# Redesigning a nanobody against an archaeal DUF4468 domain-containing protein

Target, the DUF4468 domain-containing protein: MKYAIVESKLKTNKTRSYLWNKINTPQKIVRIEEFKNAKIKKISENNFEVIAKDYHVLLTFIPKKGVNQVFIGVKNYPMTWFEIKGETNCTVVHSEYKRMDSGMSKENLKKEIEWVKNHFLEELEEIAK

Starting nanobody, numbered sequentially: QVQLVESGGGLVQAGGSLRLSCAASGYIGSRYAMGWYRQAPGKERELVAGISKTGRSTYYADSVKGRFTISRDNAKNTVYLQMNSLKPEDTAVYYCAAFGPSPPLGNYWGQGTQVTVSS

Backbone model:
């Protein structure tokens, strides 16, 4: 399978510590309390497995730097991650591997990528509030 | 608990129109990007339209571009799919779904609403 990295980023006047506090638990990234019968399994200090209906993700937290999400059984975006860059006027970044050979037309794939980038820009805006 | 309820499906002649609604209970509002999927018998689910949290950005599959319009009313926690110039190929069960920071949140699939387009 062929992948490209799709990136969204937002410059903010927020500090690294402020931004880290917004994303530093599985509950904040996955919003697990909204899922019935969801399970969070702590694998190690910074590694968690989240399981719910039609949803299976491995989370790796890199303290004060970001979080990686590996989606089990998902071909179109098997891995995504958030990053915090800088100390006092940070840039927050979301990145994902996007499958490029799914059979979608090149024009439609470009439009889907633009929609994905805007979606995550809006998520980054929420984090930076 | 968040729950999505689709409505507005039915039987319609080719060339006709339908408006689908997706009512959310709980915390959907402006907190999630939303999408409409469809699944025809013997086919995989496909994303036909998406709308961002603010409504600022939309996505349409090539097969529905120019005929379908997605919109949202965050005050009512409701997402709409206006379907015009319907074709028999649009026959499917239509589902709405929510997307957050750890997408997809496919756990919010409702029962769907059947759309049948006769020739």
């Amino acid at each position: 399978m062929k992948y490209a990295i799709v990136e969204s980023k937002l410059k903010t006047n927020k500090t690294r510590s402020y931004l880290w506090n917004k994303i530093n638990t599985p509950q904040k990234i996955v919003r697990i309390e909204e899922f019935k019968n969801a399970k969070i399994k702590k694998i190690s200090e910074n590694n968690f497995e989240v399981i719910a209906k039609d949803y299976h993700v491995l989370l790796t937290f890199i303290p004060k730097k970001g979080v990686n999400q590996v989606f089990i059984g998902v071909k179109n975006y098997p891995m995504t991650w958030f990053e915090i860059k800088g100390e006092t006027n940070c840039t927050v970044v979301h990145s994902e591997y996007k499958r490029m050979d799914s059979g979608m037309s090149k024009e439609n794939l470009k439009k889907e990528i633009e929609w994905v980038k805007n979606h995550f820009l809006e998520e980054l805006e929420e984090i930076a509030k | 608990q968040v729950q999505l309820v689709e409505s507005g499906g039915g039987l319609v002649q080719a060339g006709g129109s339908l408006r689908l609604s997706c009512a959310a209970s709980g915390y959907i509002g402006s907190r999630y990007a939303m999408g409409w999927y469809r699944q025809a018998p013997g086919k995989e689910r496909e994303l036909v339209a998406g709308i961002s949290k603010t409504g600022r950005s939309t996505y349409y599959a090539d097969s529905v571009k120019g005929r379908f319009t997605i919109s949202r009313d965050n005050a009512k926690n409701t997402v709409y799919l206006q379907m015009n110039s319907l074709k028999p190929e649009d026959t499917a069960v239509y589902y709405c779904a929510a997307f957050g920071p750890s997408p997809p949140l496919g756990n919010y699939w409702g029962q769907g609403t059947q759309v049948t387009v006769s020739s």

Every structure and outcome here came from computer prediction, and none was measured in an experiment.

## Round 1: serine 102 to tyrosine

The nanobody's Ser102, in CDR3, lay against target Ile29 and Val30 and hydrogen-bonded to Tyr55 and Gln69. Swapping it for tyrosine was predicted to weaken binding greatly. The ring reached target Phe82 but kept none of those contacts, suggesting that it was too bulky for the serine's niche.

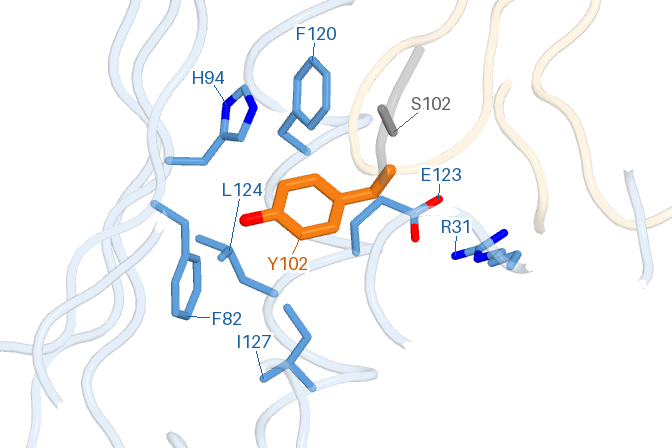
Serine 102 (old side chain, gray) to tyrosine (new, orange), with target residues in blue, including Phe82 and Phe120. These views use one predicted model apiece and draw its polar contacts as dashes; the text follows the consensus of the predictions, so the two can differ.

## Round 2: arginine 56 to lysine, leucine 105 to aspartate

In CDR2, Arg56 formed salt bridges with target Glu122 and Glu125, while Leu105 in CDR3 rested on target Phe35. Predicted affinity fell sharply, and the nanobody docked differently. Lys56 only grazed Glu122, and Asp105 found no stable partner. Lysine may bridge two carboxylates less readily than arginine, though either swap could have been responsible.

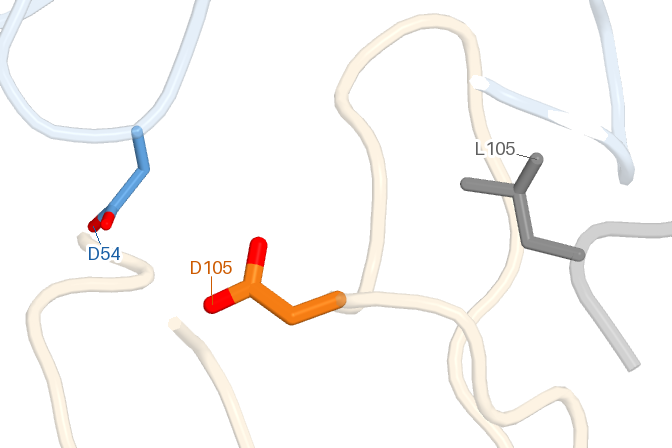
Leucine 105 to aspartate near target Asp54, with the old binder overlaid on the new pose.

## Round 3: serine 52 to threonine, leucine 105 to phenylalanine

Ser52 in CDR2 hydrogen-bonded to target Glu122, and Leu105 touched target Phe35. The double variant was a better predicted binder and became the incumbent. Thr52 kept the hydrogen bond and added packing against target Trp115, Asn118 and His119, while Phe105 met Tyr77, Trp115 and Val116. Both plausibly buried more nonpolar surface, but neither was tested alone.

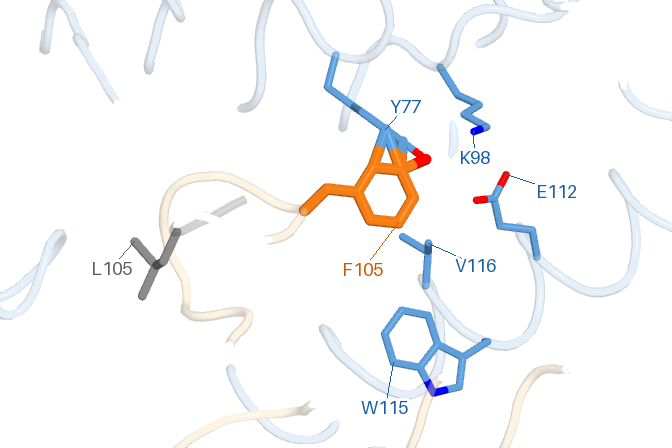
Leucine 105 to phenylalanine near target Tyr77, Trp115 and Val116, with the old binder overlaid on the new pose.

## Round 4: tyrosine 32 to tryptophan, tyrosine 59 to serine

Tyr32 in CDR1 touched target Arg31 and hydrogen-bonded to Glu34. Tyr59 in CDR2 hydrogen-bonded to target Asn108 and lay along Lys111, Glu112 and Trp115. Together the swaps were predicted to be very damaging. No reliable complex emerged, perhaps because two separate anchors had been disturbed at once.

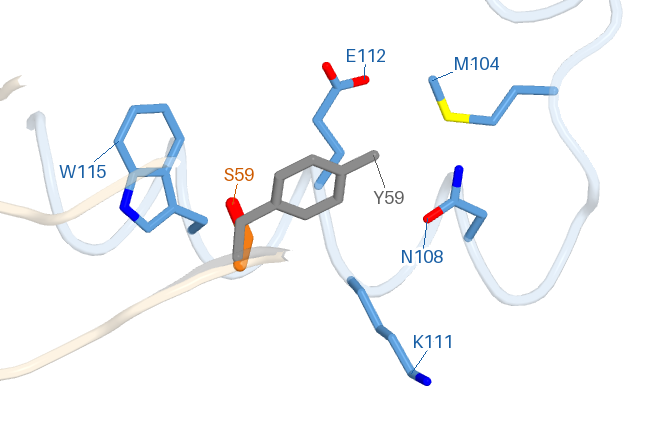
Tyrosine 59 to serine, placed on the earlier pose near target Asn108, Lys111, Glu112 and Trp115.

## Round 5: tyrosine 59 to serine

This swap alone removed the ring that spanned the target helix from Asn108 to Trp115. Predicted affinity was much lower. Ser59 merely brushed Trp115, and the nanobody's Ser57 lost its backbone hydrogen bond to that residue. In this setting, apparently, nothing made up for the missing ring.

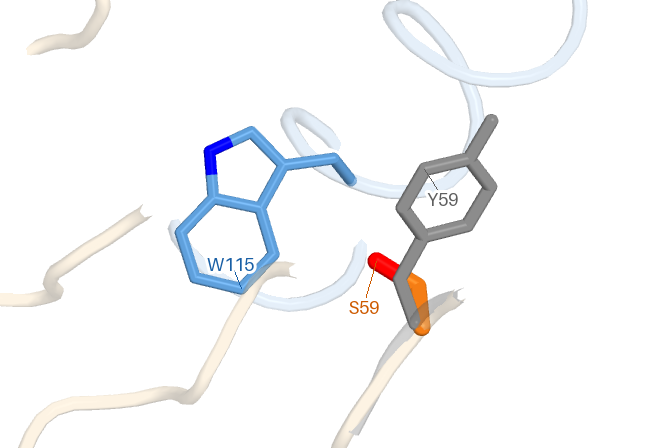
Tyrosine 59 to serine beside target Trp115, with the old binder overlaid on the new pose.

## Round 6: glycine 106 to asparagine

Gly106 in CDR3 had no lasting contact with the target. Asparagine here was predicted to weaken binding. It scarcely reached target Asp54, while the nanobody's Gly100 lost its backbone hydrogen bond to target His119 and Pro103 left target Phe71. Glycine may have allowed a loop shape that supported those contacts.

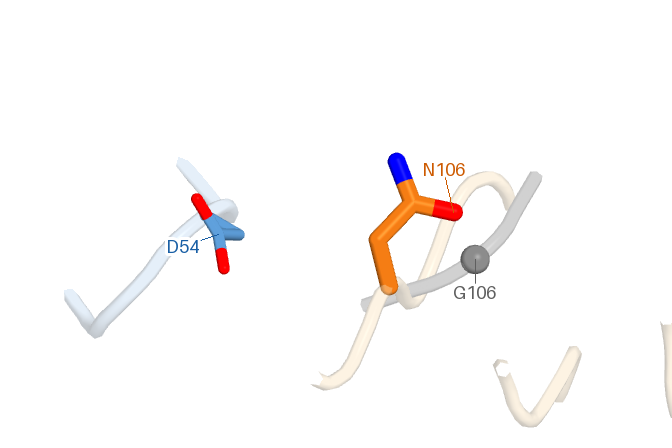
Glycine 106 to asparagine near target Asp54, with the old binder overlaid on the new pose.

## Round 7: tyrosine 59 to serine, phenylalanine 99 to tyrosine

Tyr59 still lay along the target helix, and Phe99 in CDR3 touched target Trp115. Predicted affinity increased, making this pair the incumbent.

The nanobody shifted. Tyr99 hydrogen-bonded to target Glu96 and packed against Val116, His119 and Phe120. Ser59 bonded to the backbone of target Lys111, and framework Tyr37 engaged target Glu112 and Trp115. Since Ser59 alone had been harmful, the added hydroxyl at 99 probably favored a placement that suited serine, although Tyr99 was never introduced by itself.

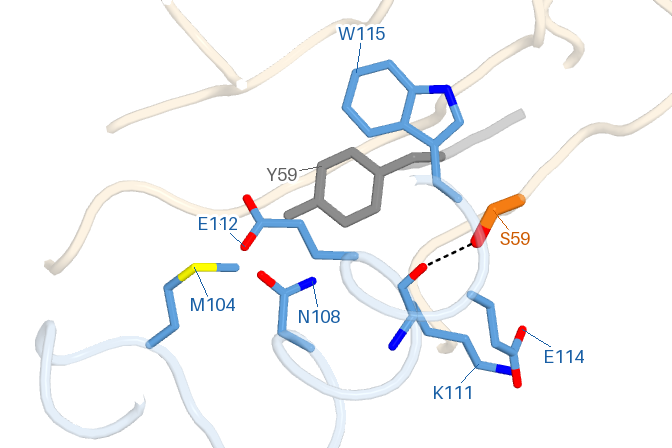
Tyrosine 59 to serine beside target Lys111, Glu114 and Trp115.

## Round 8: threonine 54 to tyrosine, asparagine 107 to phenylalanine

Thr54 in CDR2 held target Glu122 through side-chain and backbone hydrogen bonds, whereas Asn107 in CDR3 only skimmed target Asp54 and Tyr77. The result was a poorer predicted binder. Tyr54 traded the side-chain bond for one to target Glu126, and Phe107 packed against target Tyr77 and Trp115. Those gains may not have repaid the losses, which included the bond from the nanobody's Tyr32 to target Glu34.

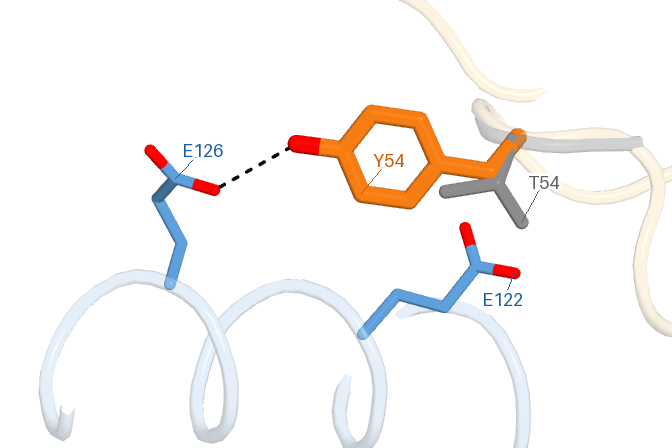
Threonine 54 to tyrosine beside target Glu122 and Glu126.

## Round 9: tyrosine 32 to alanine

Tyr32 supplied a hydrogen bond to target Glu34. With alanine in its place, predicted affinity dropped steeply, and the complex could not be modelled with confidence. Losing both the hydroxyl and the ring that positioned it likely unmoored CDR1.

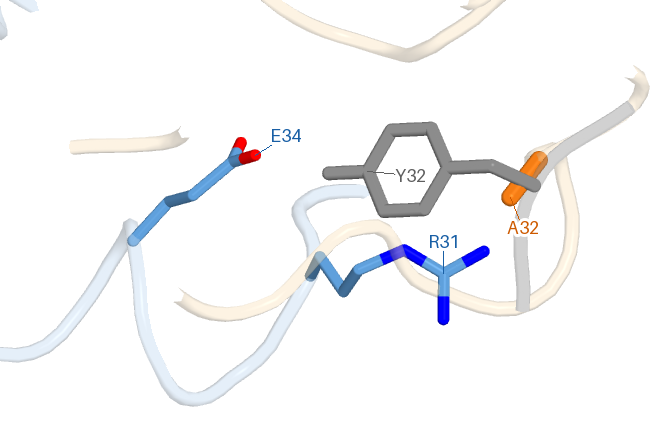
Tyrosine 32 to alanine, placed on the earlier pose near target Arg31 and Glu34.

## Round 10: alanine 33 to threonine

Ala33 in CDR1 nestled against target Trp115 and His119. Threonine was predicted to weaken binding severely and left the docking uncertain. The space beside those two rings probably had room for a methyl group but not a branched side chain.

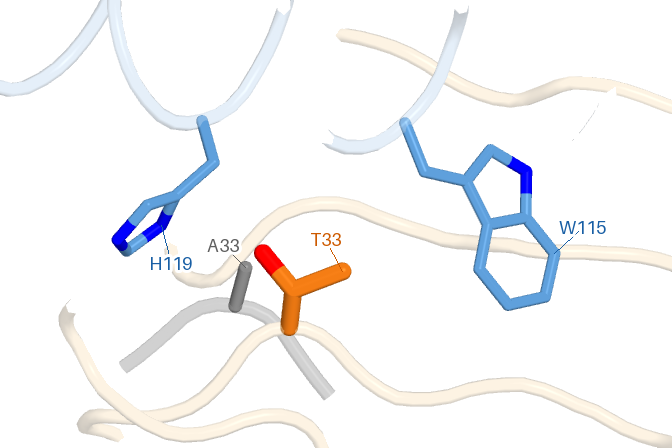
Alanine 33 to threonine beside target Trp115 and His119.

## Round 11: phenylalanine 105 to glutamine

In the incumbent, Phe105 bonded through its backbone to target Tyr77. Glutamine raised predicted affinity substantially and was carried forward.

The nanobody shifted again. Gln105 formed backbone hydrogen bonds with target Asn76, Tyr99 gained packing against target Tyr77, and the nanobody's Arg31 made a salt bridge with target Glu34. Since glutamine's bonds used its main chain, the benefit may have come from letting CDR3 settle along the target loop once the ring was gone.

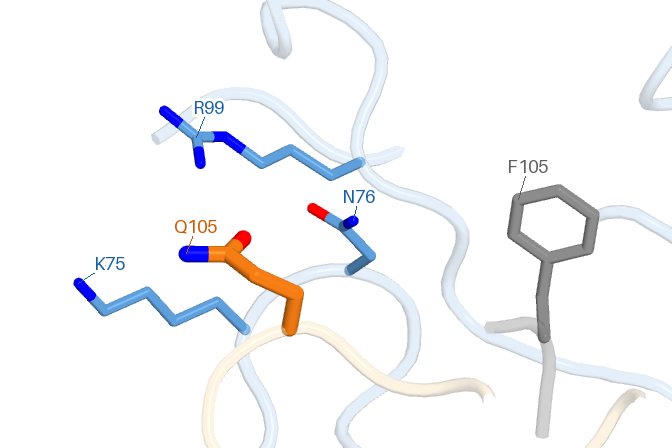
Phenylalanine 105 to glutamine near target Lys75 and Asn76, with the old binder overlaid on the new pose.

## Round 12: arginine 31 to proline, tyrosine 99 to phenylalanine

The nanobody's Arg31, in CDR1, paired with target Glu33 and Glu34. Tyr99 hydrogen-bonded to target Glu96 amid Tyr77, Trp115, Val116, His119 and Phe120. Predicted affinity was far lower, with no dependable pose. Proline removed a charge and could have distorted CDR1, while phenylalanine removed the hydroxyl, so the cause remained ambiguous.

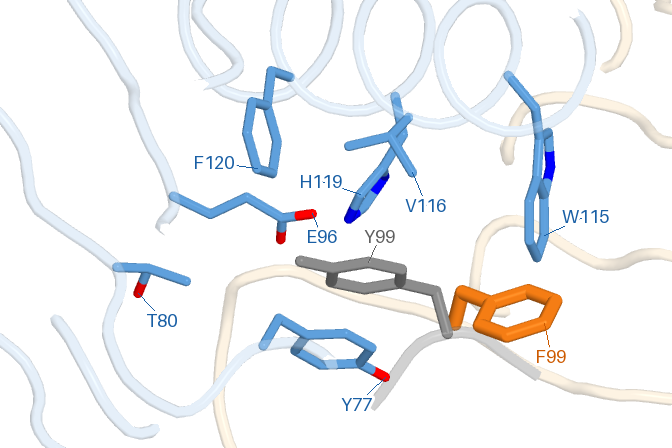
Tyrosine 99 to phenylalanine, placed on the earlier pose near target Glu96, Trp115 and Phe120.

## Round 13: glycine 35 to tryptophan, glycine 100 to isoleucine

Gly35 in CDR1 lay just within reach of target Trp115, and the backbone of Gly100 in CDR3 bonded to target Tyr77. The swaps were predicted to be highly damaging, and no convincing complex formed. Added bulk at either site could have held the surfaces apart.

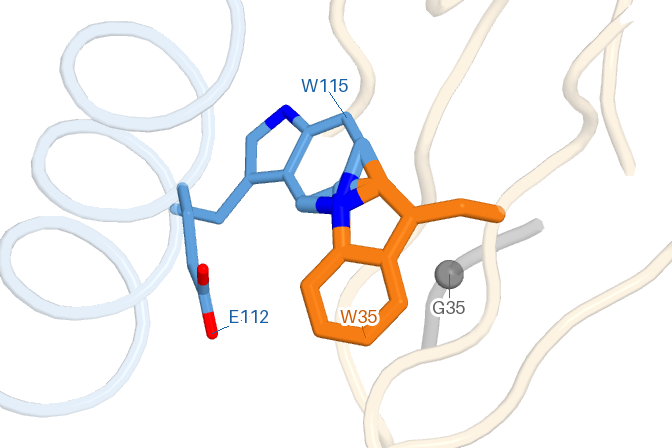
Glycine 35 to tryptophan beside target Glu112 and Trp115.

## Round 14: tyrosine 27 to tryptophan

Tyr27 in CDR1 leaned on target Glu34 and Phe35. Tryptophan was predicted to be tolerated, with essentially unchanged affinity, and the incumbent stayed. The new ring made only glancing contact with Glu34, suggesting that this packing contributed little.

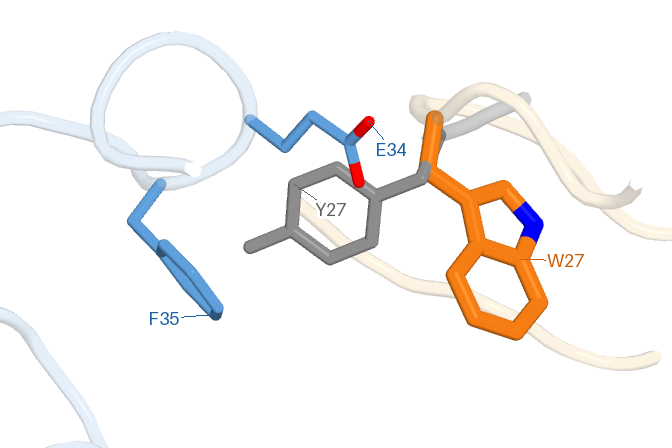
Tyrosine 27 to tryptophan beside target Glu34 and Phe35.

## Round 15: glycine 35 to tyrosine

Gly35, at the edge of target Trp115, was now swapped alone. The variant was a much poorer predicted binder and had no trustworthy pose. As with tryptophan, a large ring probably crowded the space that Trp115 needed.

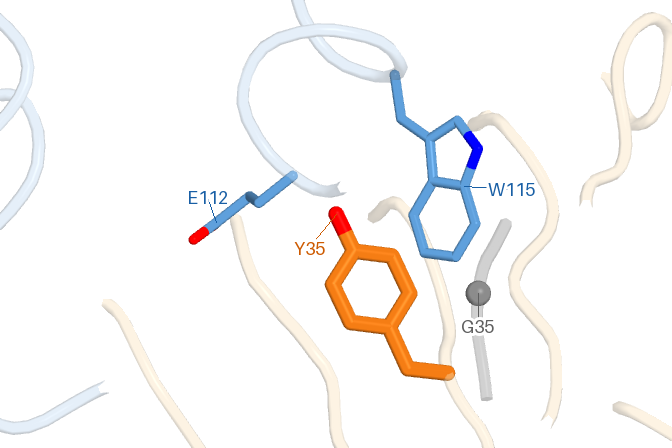
Glycine 35 to tyrosine beside target Glu112 and Trp115.

## Round 16: tyrosine 32 to methionine, tyrosine 99 to threonine

Tyr32 bonded to target Glu34, and Tyr99 reached through the target's aromatic cluster to Glu96. Predicted affinity decreased greatly, and the binding mode was unresolved. Methionine lacked a hydroxyl and threonine lacked the reach, so either could explain the loss.

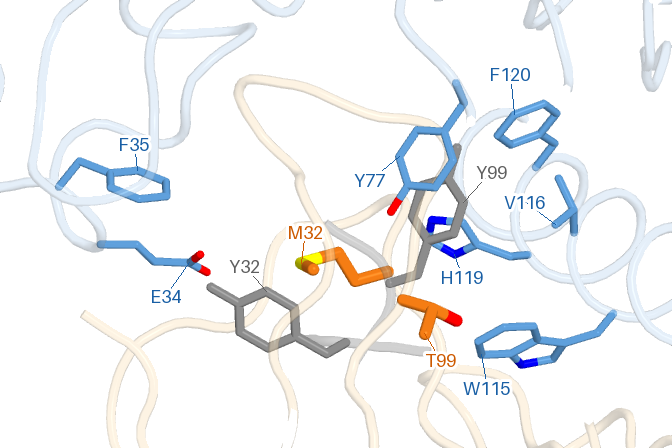
Tyrosine 32 to methionine and tyrosine 99 to threonine, placed on the earlier pose near target Glu34, Tyr77 and Trp115.

## Round 17: tyrosine 99 to glutamine

Tyr99, with its aromatic neighbors and bond to target Glu96, was swapped by itself. Glutamine was predicted to weaken binding markedly. It retained only the contact with target Trp115, and as the nanobody shifted, Pro101 left target Tyr55 and Phe71. A flexible amide apparently could not replace a ring tipped with a hydroxyl.

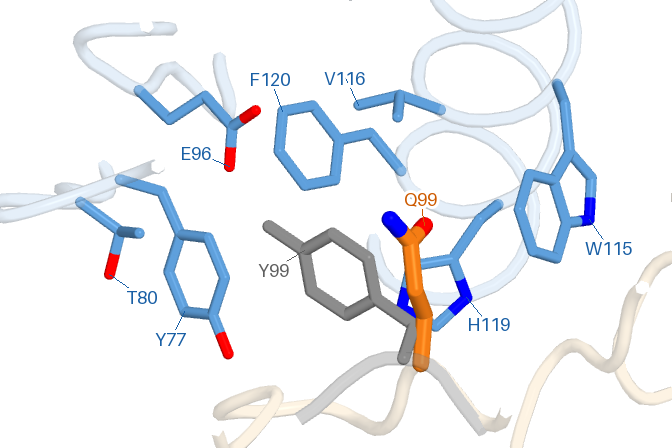
Tyrosine 99 to glutamine among target Tyr77, Glu96, Trp115 and Phe120.

## The resulting design and what the target wants

The best design was the incumbent from round 11, a far better predicted binder than the start, with a confidently modelled interface. It carried serine 52 to threonine, tyrosine 59 to serine, phenylalanine 99 to tyrosine and leucine 105 to glutamine.

Final nanobody: QVQLVESGGGLVQAGGSLRLSCAASGYIGSRYAMGWYRQAPGKERELVAGITKTGRSTSYADSVKGRFTISRDNAKNTVYLQMNSLKPEDTAVYYCAAYGPSPPQGNYWGQGTQVTVSS

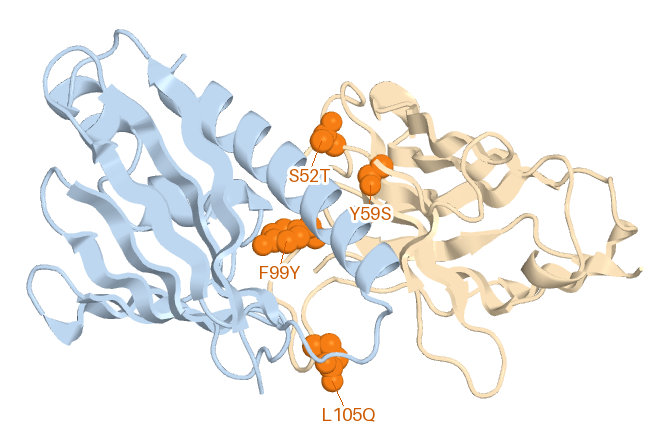
The final complex, with the target pale blue, the nanobody pale orange and the changed side chains as orange spheres.

The predictions favored a tyrosine at nanobody position 99, filling the cluster around target Trp115, His119 and Phe120 and bonding to Glu96. They favored small residues nearby, Ala33 and Gly35, and serine at 59 only in company with Tyr99. Along the target's Asn76 and Tyr77, they preferred backbone pairing, with neutral, polar glutamine at nanobody position 105 and glycine at 106.

The target's acidic patches were met by hydrogen-bond donors and positive charges. Nanobody Tyr32 and Arg31 served the Glu33–Glu34 patch, while Thr52, Lys53, Thr54 and Arg56 served Glu122, Glu125 and Glu126. Among these, only Tyr32 was tested by a single swap.

The predictions argued against removing the tyrosines at nanobody positions 32 and 99, and against adding bulk at 33, 35 or 102.